The target was a DUF2007 domain-containing protein from Alphaproteobacteria.

Target sequence: MPLVTLDTLFDPMAAEMMRMRLEAGGIEAVVFDAGIASLIGSGVSGVRVMVLDEDEAAARALLAEL

Starting antibody Fv, numbered sequentially along each chain: VH: QVQLQESGPGLVKPSQTLSLTCTVSAYSISSGYRWNWIRQHPGKGLEWIGYIAALDRTKYNPSLKSRVTISRDTSKNQFSLKLSSVTAADTAVYYCARHLSGSRGYSWGQGTTLTVSS VL: DIQMTQSPSSLSASVGDRVTITCRASQNIYNFFAWYQQKPGKVPKPLIYSASNLQSGVPSRFSGSGSGTDFTLTISSLQPEDVATYFCHQHIRSPRTFGAGTKLELK

Here is the predicted structure of the unmutated complex.
């Protein structure tokens, strides 16, 4: 799979902010729901922030500086 | 609206190094976007060469990696391609292109033709 | 590398026809997929991003569909100015790759 999960967040807005942060740093990122399990409560599932496998190291370095 | 303009020699002899420059206006290349080189061979499709991004992070097409360097000069708002040891197979139209935020596609320059004379 | 296979390589159609062009990726690329239009002597122009979203300024007769590996560009009613070569593109993985193109001509 060319996409890897960088982080799983329970707050969709925090996930979108992380995605926007990554893209401002030149790293493509997408936000995926953890699937249907999110319907039973926010604390049971999360929203995945995913990046290309080739970008994982750069993405983690970018976020660590914050 | 961002504008990109390629410049280069037009004609290069085999074994020489091609040097192309993309001048960017209306937007700073210091941004986190990806600044690409893409080429189009005669009678063939488009080939992605590589990009330079924030912190001078580069990615190159593996088929060209040993011959390619992409760099930028933020004081001139330019980024450049060097392609060493050119052959007739490198004859193409060369485009610079900004990859917009997210998946919004490329903003393309006008293209510059490079001919490698045999 | 991810291969992008376009079909057909060329086609001729009449003004007003519905035109369909397809592209298949050799691996799952989710929606990291775009369509480009290139008119003769011009630079490529983005048409569709994220598989299905119209780029700003593109006429509504253009539409894109698909995800994963199978993608379609549709022109609902062909116009004379749509004569061009159409390229599909994946940007999920290095090297970024393009389809070989579909040349669309008027009958």
């Amino acid at each position: 799979m060319p996409l890897v999960t960088l982080d799983t967040l329970f707050d969709p807005m925090a996930a979108e902010m992380m995605r926007m942060r990554l893209e401002a740093g030149g790293i493509e990122a997408v936000v995926f729901d953890a699937g249907i399990a999110s319907l039973i409560g926010s604390g049971v599932s999360g929203v995945r922030v995913m990046v290309l496998d080739e970008d994982e190291a750069a993405a983690r370095a970018l976020l660590a500086e914050l | 609206q961002v504008q990109l303009q390629e410049s280069g020699p037009g004609l290069v002899k085999p074994s020489q190094t091609l040097s192309l420059t993309c001048t960017v206006s209306a937007y700073s290349i210091s941004s986190g976007y990806r600044w690409n080189w893409i080429r189009q061979h005669p009678g063939k499709g488009l080939e992605w060469i590589g990009y330079i991004a924030a912190l001078d992070r580069t990615k190159y097409n593996p088929s060209l990696k040993s011959r390619v360097t992409i760099s930028r000069d933020t004081s001139k708002n330019q980024f450049s391609l060097k392609l060493s040891s050119v052959t007739a197979a490198d004859t193409a139209v060369y485009y610079c292109a900004r990859h917009l935020s997210g998946s919004r596609g490329y903003s393309w320059g006008q293209g510059t033709t490079l001919t490698v004379s045999s | 590398d991810i291969q992008m296979t376009q079909s057909p390589s060329s086609l001729s159609a009449s003004v007003g026809d519905r035109v369909t062009i397809t592209c298949r990726a050799s691996q799952n690329i989710y929606n990291f997929f775009a369509w480009y239009q290139q008119k003769p002597g011009k630079v490529p122009k983005p048409l569709i991003y994220s598989a299905s979203n119209l780029q700003s300024g593109v006429p509504s007769r253009f539409s894109g569909s698909g995800s994963g590996t199978d993608f379609t560009l549709t022109i609902s009613s062909l116009q004379p100015e749509d004569v061009a070569t159409y390229f599909c593109h994946q940007h999920i993985r290095s090297p970024r790759t393009f389809g070989a193109g579909t040349k669309l001509e008027l009958k």

All structures and effects on binding came from a computer model of the interface, and none was measured.

The first design made the edit light I92V in the starting antibody, the initial reference, and predicted binding was unchanged. In CDR-L3, isoleucine had rested against target P2, L3 and L52. Valine, one carbon smaller, kept only L3. The pose shifted, bringing heavy L55 and R57 against target G25 and G26, which may have offset the loss. The reference stayed as it was.

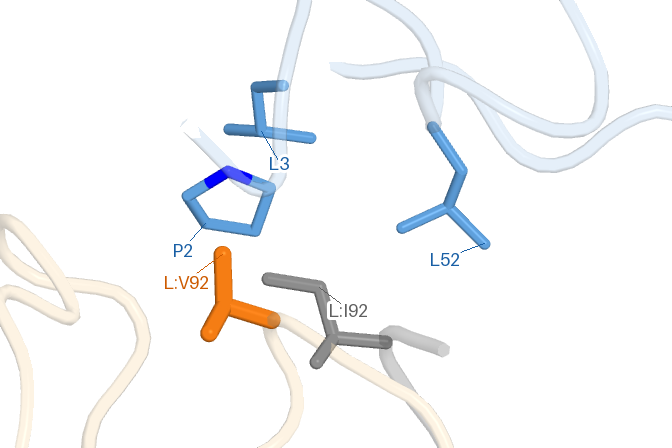
Light I92V near target P2, L3 and L52, with the old side chain in gray, the new one in orange and target residues in blue. Here and below, any dashes link polar atoms that lie close in one sampled model; the discussion ignores those that don't recur across predictions.

Light F32Y was predicted to be deleterious. This CDR-L1 phenylalanine lay against target L3, E28 and V30, a largely nonpolar contact. Tyrosine adds only a hydroxyl, but burying one without a hydrogen-bond partner is costly. That explanation remained an inference, because the variant could not be placed reliably on the target.

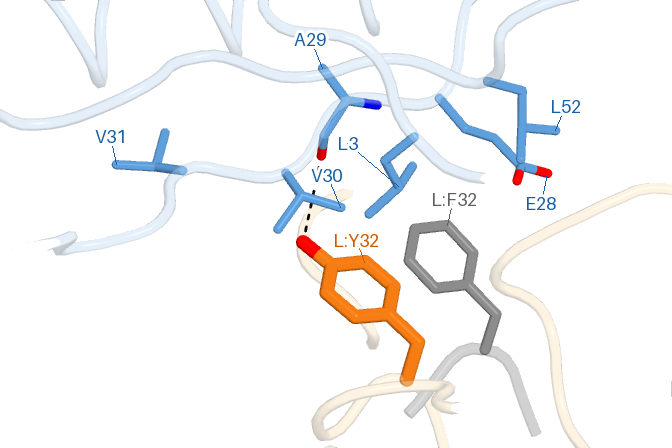
Light F32Y with target L3, E28, V30 and L52.

With light H91Y, predicted binding was reduced. The histidine, in CDR-L3, had formed a hydrogen bond to target E28. Tyrosine can also donate a hydrogen bond, but from farther out on a larger ring, so it may not have fitted the same space. No dependable pose emerged, and histidine was retained.

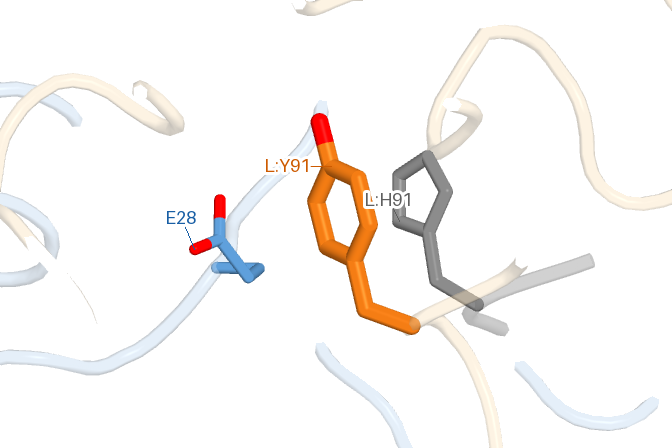
Light H91Y beside target E28.

The design carrying heavy R34D + G102Y was predicted to bind more weakly. In CDR-H1, R34 had made a salt bridge with target E28 and a hydrogen bond to the backbone of target G26. In CDR-H3, the backbone of G102 had bonded to target E23. Placing aspartate near a glutamate plausibly turned attraction into repulsion, but the new pose was uncertain and the bulky tyrosine could also have contributed.

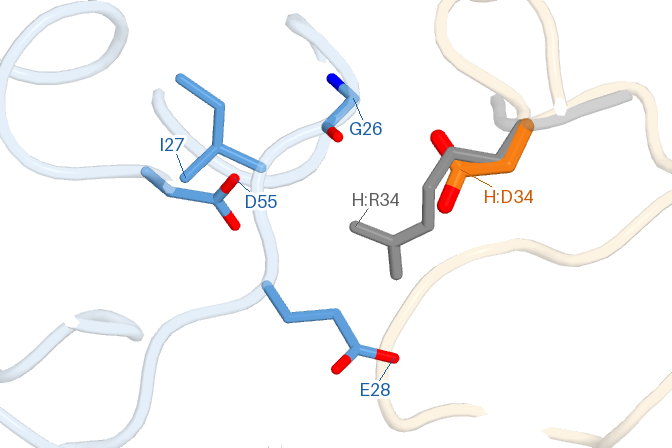
Heavy R34D, with the variant laid onto the earlier pose, near target G26, I27, E28 and D55.

Light Y30G also reduced predicted binding. The tyrosine ring in CDR-L1 had covered target L3 and F32, both hydrophobic strand residues. Glycine offers no side chain to bury against them and makes a loop more flexible. Lost packing was the likely cause, although the model gave no trustworthy pose to confirm it.

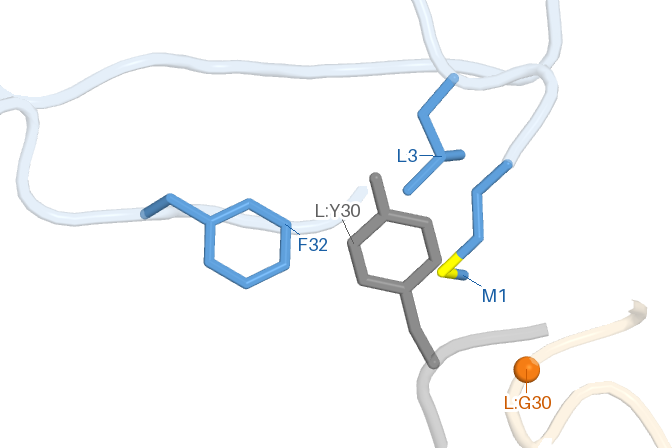
Light Y30G with target M1, L3 and F32.

Light I92T + R93K, in CDR-L3, was predicted to be deleterious. Threonine put a hydroxyl where isoleucine had met the nonpolar target P2, L3 and L52. Lysine kept the charge but shortened the reach of the arginine that had paired with target D53. With two edits and no reliable pose, the cost could not be assigned to either.

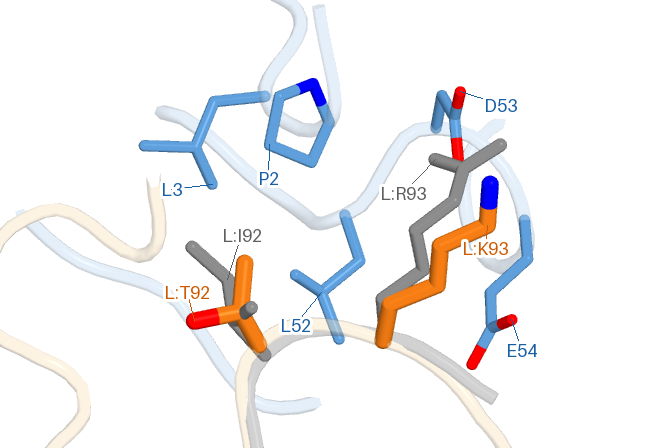
Light I92T + R93K near target P2, L3, L52, D53 and E54.

Heavy A54Q left predicted binding unchanged. In CDR-H2, alanine had only grazed target G25, whereas the longer glutamine lay against it. This position apparently had room to spare, but the added contact brought no clear benefit, and the edit was not kept.

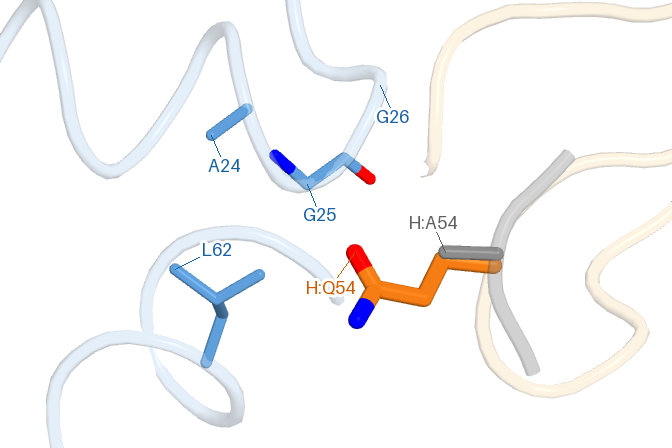
Heavy A54Q near target A24, G25 and G26.

Heavy G32Y + G102M was predicted to be neutral. Both glycines had made backbone hydrogen bonds, G32 in CDR-H1 to target G26 and G102 to target E23. These gave way to packing, with tyrosine against target E23 and A24 and methionine along target E28, A29 and V30. Heavy Y51 gained a hydrogen bond to target E28, while light F32 lost touch with that residue and light I92 with target L52. Gains and losses seemed to cancel, and the starting antibody remained the reference.

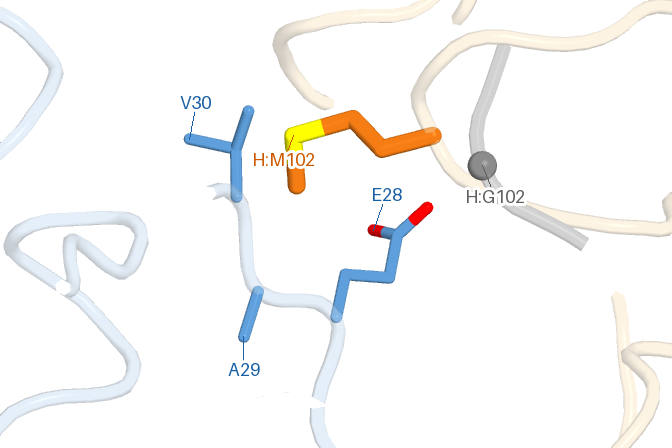
Heavy G102M, with the old binder laid onto the new pose, along target E28, A29 and V30.

For heavy R34K + S103T, predicted binding was improved. Arginine had engaged target G26 and E28, but lysine formed salt bridges with target E54 and D55 instead. Heavy Y51 gained a hydrogen bond to target E54, heavy R57 bonded to that residue's backbone, and heavy S101 settled against target G26. Neither serine nor threonine at heavy 103, in CDR-H3, made a lasting target contact. The redirected positive charge was thus the more visible explanation, although neither edit was tested alone. This design became the reference.

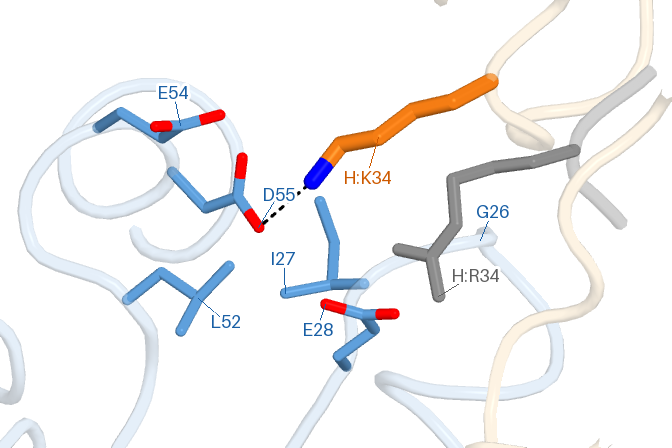
Heavy R34K with target G26, E28, E54 and D55.

Adding heavy S101A gave a design predicted to bind more tightly. In CDR-H3, serine had packed only against target G26, whereas alanine nestled against target E23, G26, I27 and E28. Removing the hydroxyl probably let the residue sit closer without burying a polar group. Heavy R104 also gained a salt bridge with target E28, and heavy K59 met target E54, although light S94 lost its backbone hydrogen bond to E54. The edit was carried into the new reference.

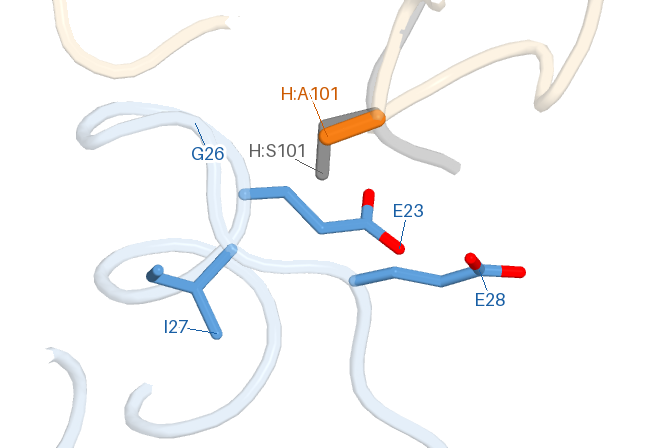
Heavy S101A with target E23, G26, I27 and E28.

Heavy G32A + light N31D reduced predicted binding. The glycine now only brushed target G25 and G26, and alanine packed against G25. Light 31, in CDR-L1, had no steady partner on the target as either residue. Light S94 regained its backbone bond to target E54, but the salt bridge from heavy R104 to target E28 disappeared, perhaps the more costly change. The pair was not kept.

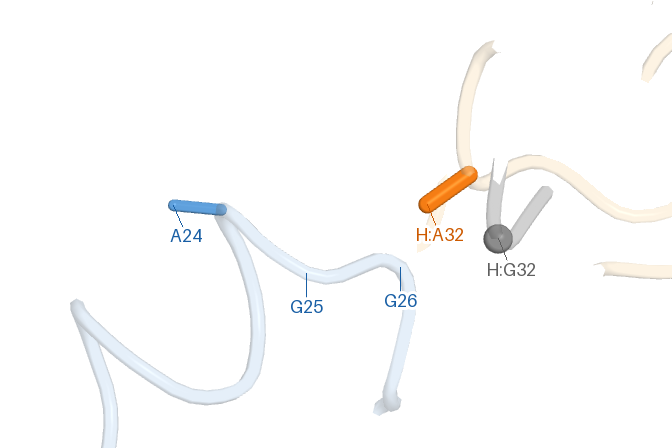
Heavy G32A near target A24, G25 and G26.

With heavy R57G + light I92G, the antibody was predicted to bind far more weakly. From CDR-H2, R57 had bonded to the backbone of target E54, paired with D55 and rested on A58. Light I92 had packed against target P2. The glycines removed these side chains from two loops at once and may have loosened both. No credible pose remained, and the share of each edit was unknown.

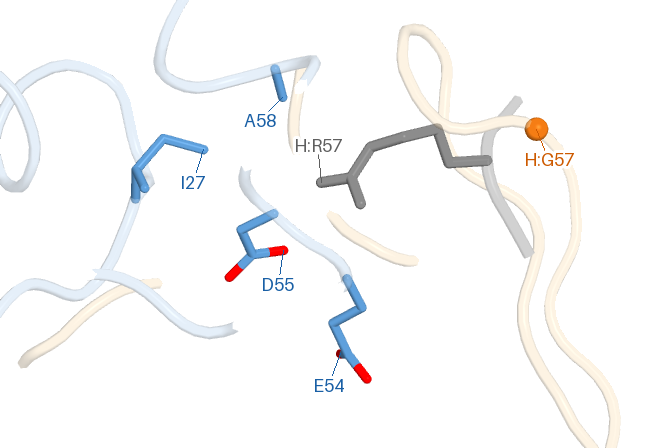
Heavy R57G with target I27, E54, D55 and A58.

Predicted binding was also greatly reduced by heavy G32S + light Y30R. Serine added a polar side chain beside target G25 and G26, while arginine replaced the ring covering target L3 and F32 with a flexible, charged group. The pose was unreliable. Together with light Y30G, the result was consistent with that patch favoring an aromatic partner, though the serine may have added to the loss.

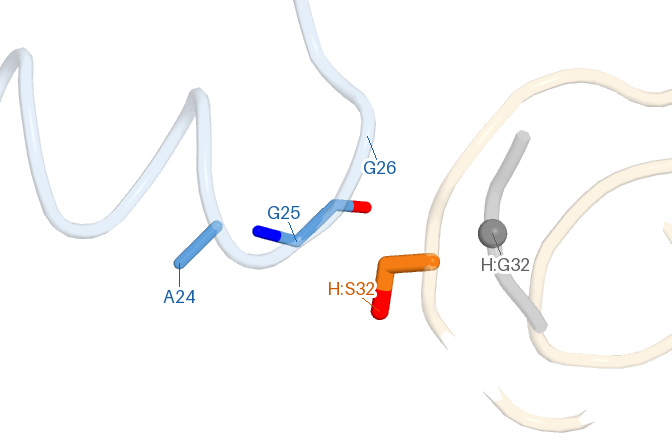
Heavy G32S near target A24, G25 and G26.

Heavy H99R + A101S, both in CDR-H3, was predicted to be deleterious. Histidine had made only glancing contact with target E28, and arginine formed a salt bridge with it, but heavy R104 lost its own. The restored serine merely skimmed target E23 and G26, giving up alanine's snug fit. At target E54, light R96 gained a salt bridge and light S94 lost a hydrogen bond. The new arginine seemed to replace an existing partner of E28, leaving little to make up for the lost packing.

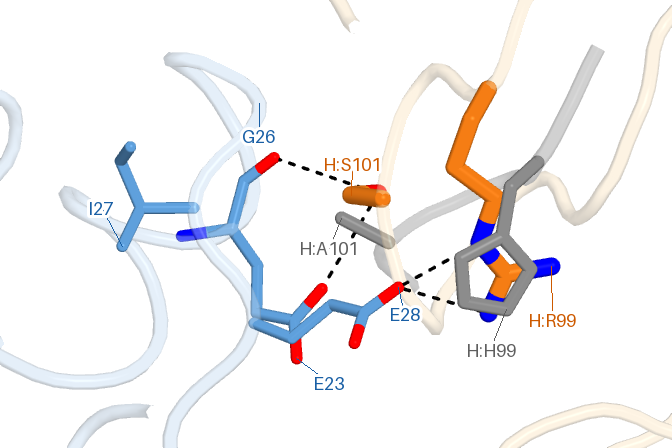
Heavy H99R + A101S with target E23, G26, I27 and E28.

On its own, heavy G32A reduced predicted binding. Alanine again pressed against target G25, and heavy R104 again lost its salt bridge with target E28, so this edit was enough to account for the earlier pair's decline. The methyl group may have nudged the antibody out of its preferred position. Since tyrosine had been tolerated here alongside heavy G102M, the preference for glycine probably depended on the surrounding residues and pose.

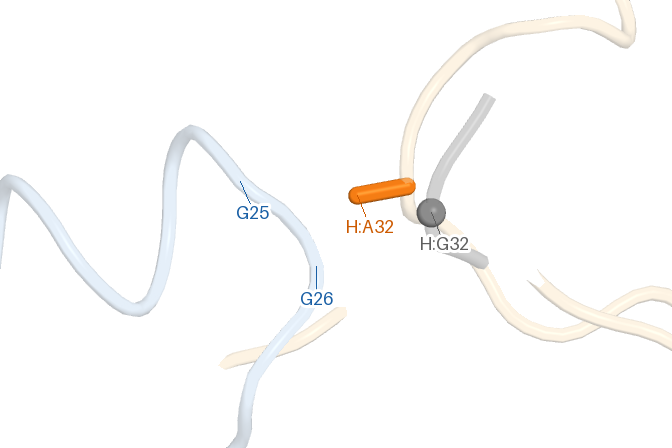
Heavy G32A beside target G25 and G26.

Light N31D alone was predicted to be neutral. Neither asparagine nor aspartate held a steady target contact, so the added charge apparently mattered little. This supported heavy G32A as the source of the loss when the two were combined. The reference was not changed.

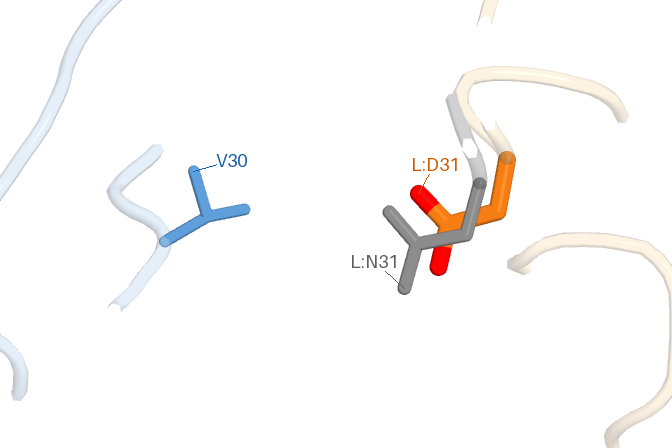
Light N31D near target V30.

Heavy L100D + light R93S improved predicted binding. Heavy 100, in CDR-H3, had no lasting target contact before or after. Light R93 had by now been only grazing target M1 and P2, and serine lightly touched target P2 and E54. Nearby, light S94 recovered its backbone hydrogen bond to target E54 and light R96 gained a salt bridge with it, while heavy Y33 left target G26. The benefit appeared indirect, perhaps from CDR-L3 seating better, and could not be credited to one edit. Both entered the reference.

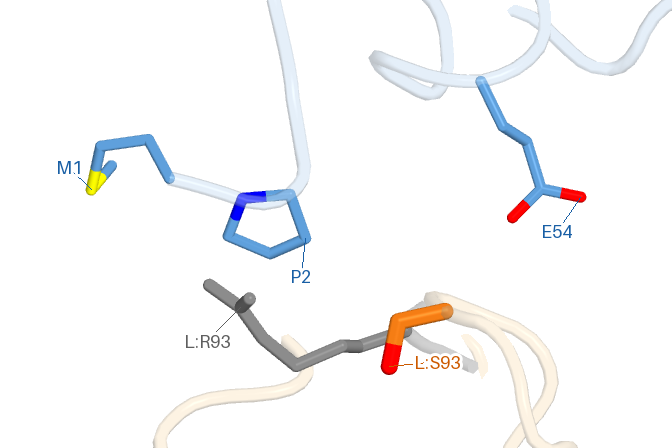
Light R93S with target M1, P2 and E54.

With heavy R57N, predicted binding was unchanged. Asparagine kept the hydrogen bond to the backbone of target E54 but gave up the salt bridge with D55. Heavy G32, Y33 and K34 gained contacts with target G25, G26 and E54, respectively, while heavy H99 left target E28 and light Y30 left target L3 and F32. The charge at heavy 57 therefore seemed dispensable when other contacts could compensate. The reference kept arginine.

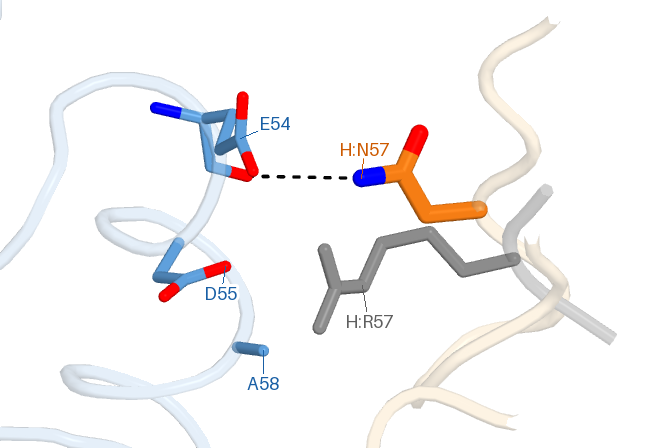
Heavy R57N with target E54, D55 and A58.

The best design overall carried heavy R34K + L100D + S101A + S103T and light R93S. It was predicted to bind far more tightly than the starting antibody, with moderate confidence in the modelled interface.

Final sequence: VH: QVQLQESGPGLVKPSQTLSLTCTVSAYSISSGYKWNWIRQHPGKGLEWIGYIAALDRTKYNPSLKSRVTISRDTSKNQFSLKLSSVTAADTAVYYCARHDAGTRGYSWGQGTTLTVSS VL: DIQMTQSPSSLSASVGDRVTITCRASQNIYNFFAWYQQKPGKVPKPLIYSASNLQSGVPSRFSGSGSGTDFTLTISSLQPEDVATYFCHQHISSPRTFGAGTKLELK

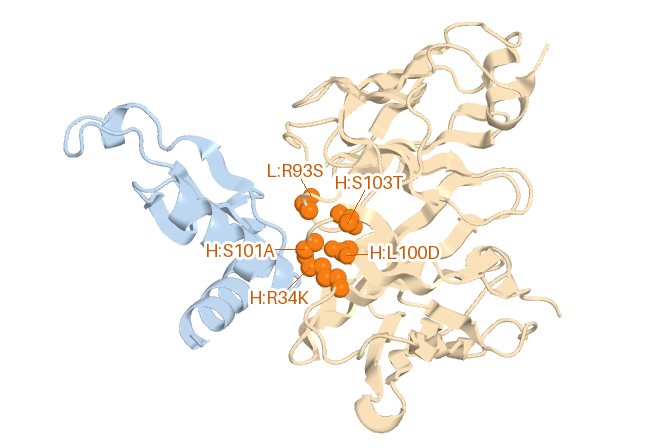
The final complex, with the target in pale blue, the binder in pale orange and side chains that differ from the start as orange spheres.

The predictions favored positive charges and hydrogen-bond donors around the target's acidic residues. Target E28 was held by heavy R104 and light H91, target E54 by heavy Y51, R57 and K59 and light S94 and R96, and target D55 by heavy K34 and R57. Placement seemed to matter more than net charge, since one design improved in predicted binding while losing an arginine and gaining an aspartate.

The hydrophobic patch of target P2, L3, V30, F32 and L52 was best served in the models by aromatic rings at light 30 and 32 and an aliphatic side chain, isoleucine or valine, at light 92. The surface from target E23 to E28 favored close approach by small residues, with alanine at heavy 101 and, in the later pose, glycine at heavy 32.

The predictions argued against tyrosine at light 32 or 91, removing the ring at light 30, and edits that cost heavy R104 its salt bridge. Less certainly, because they were tested only in pairs, they also disfavored an acid at heavy 34, glycine at heavy 57, and threonine or glycine at light 92.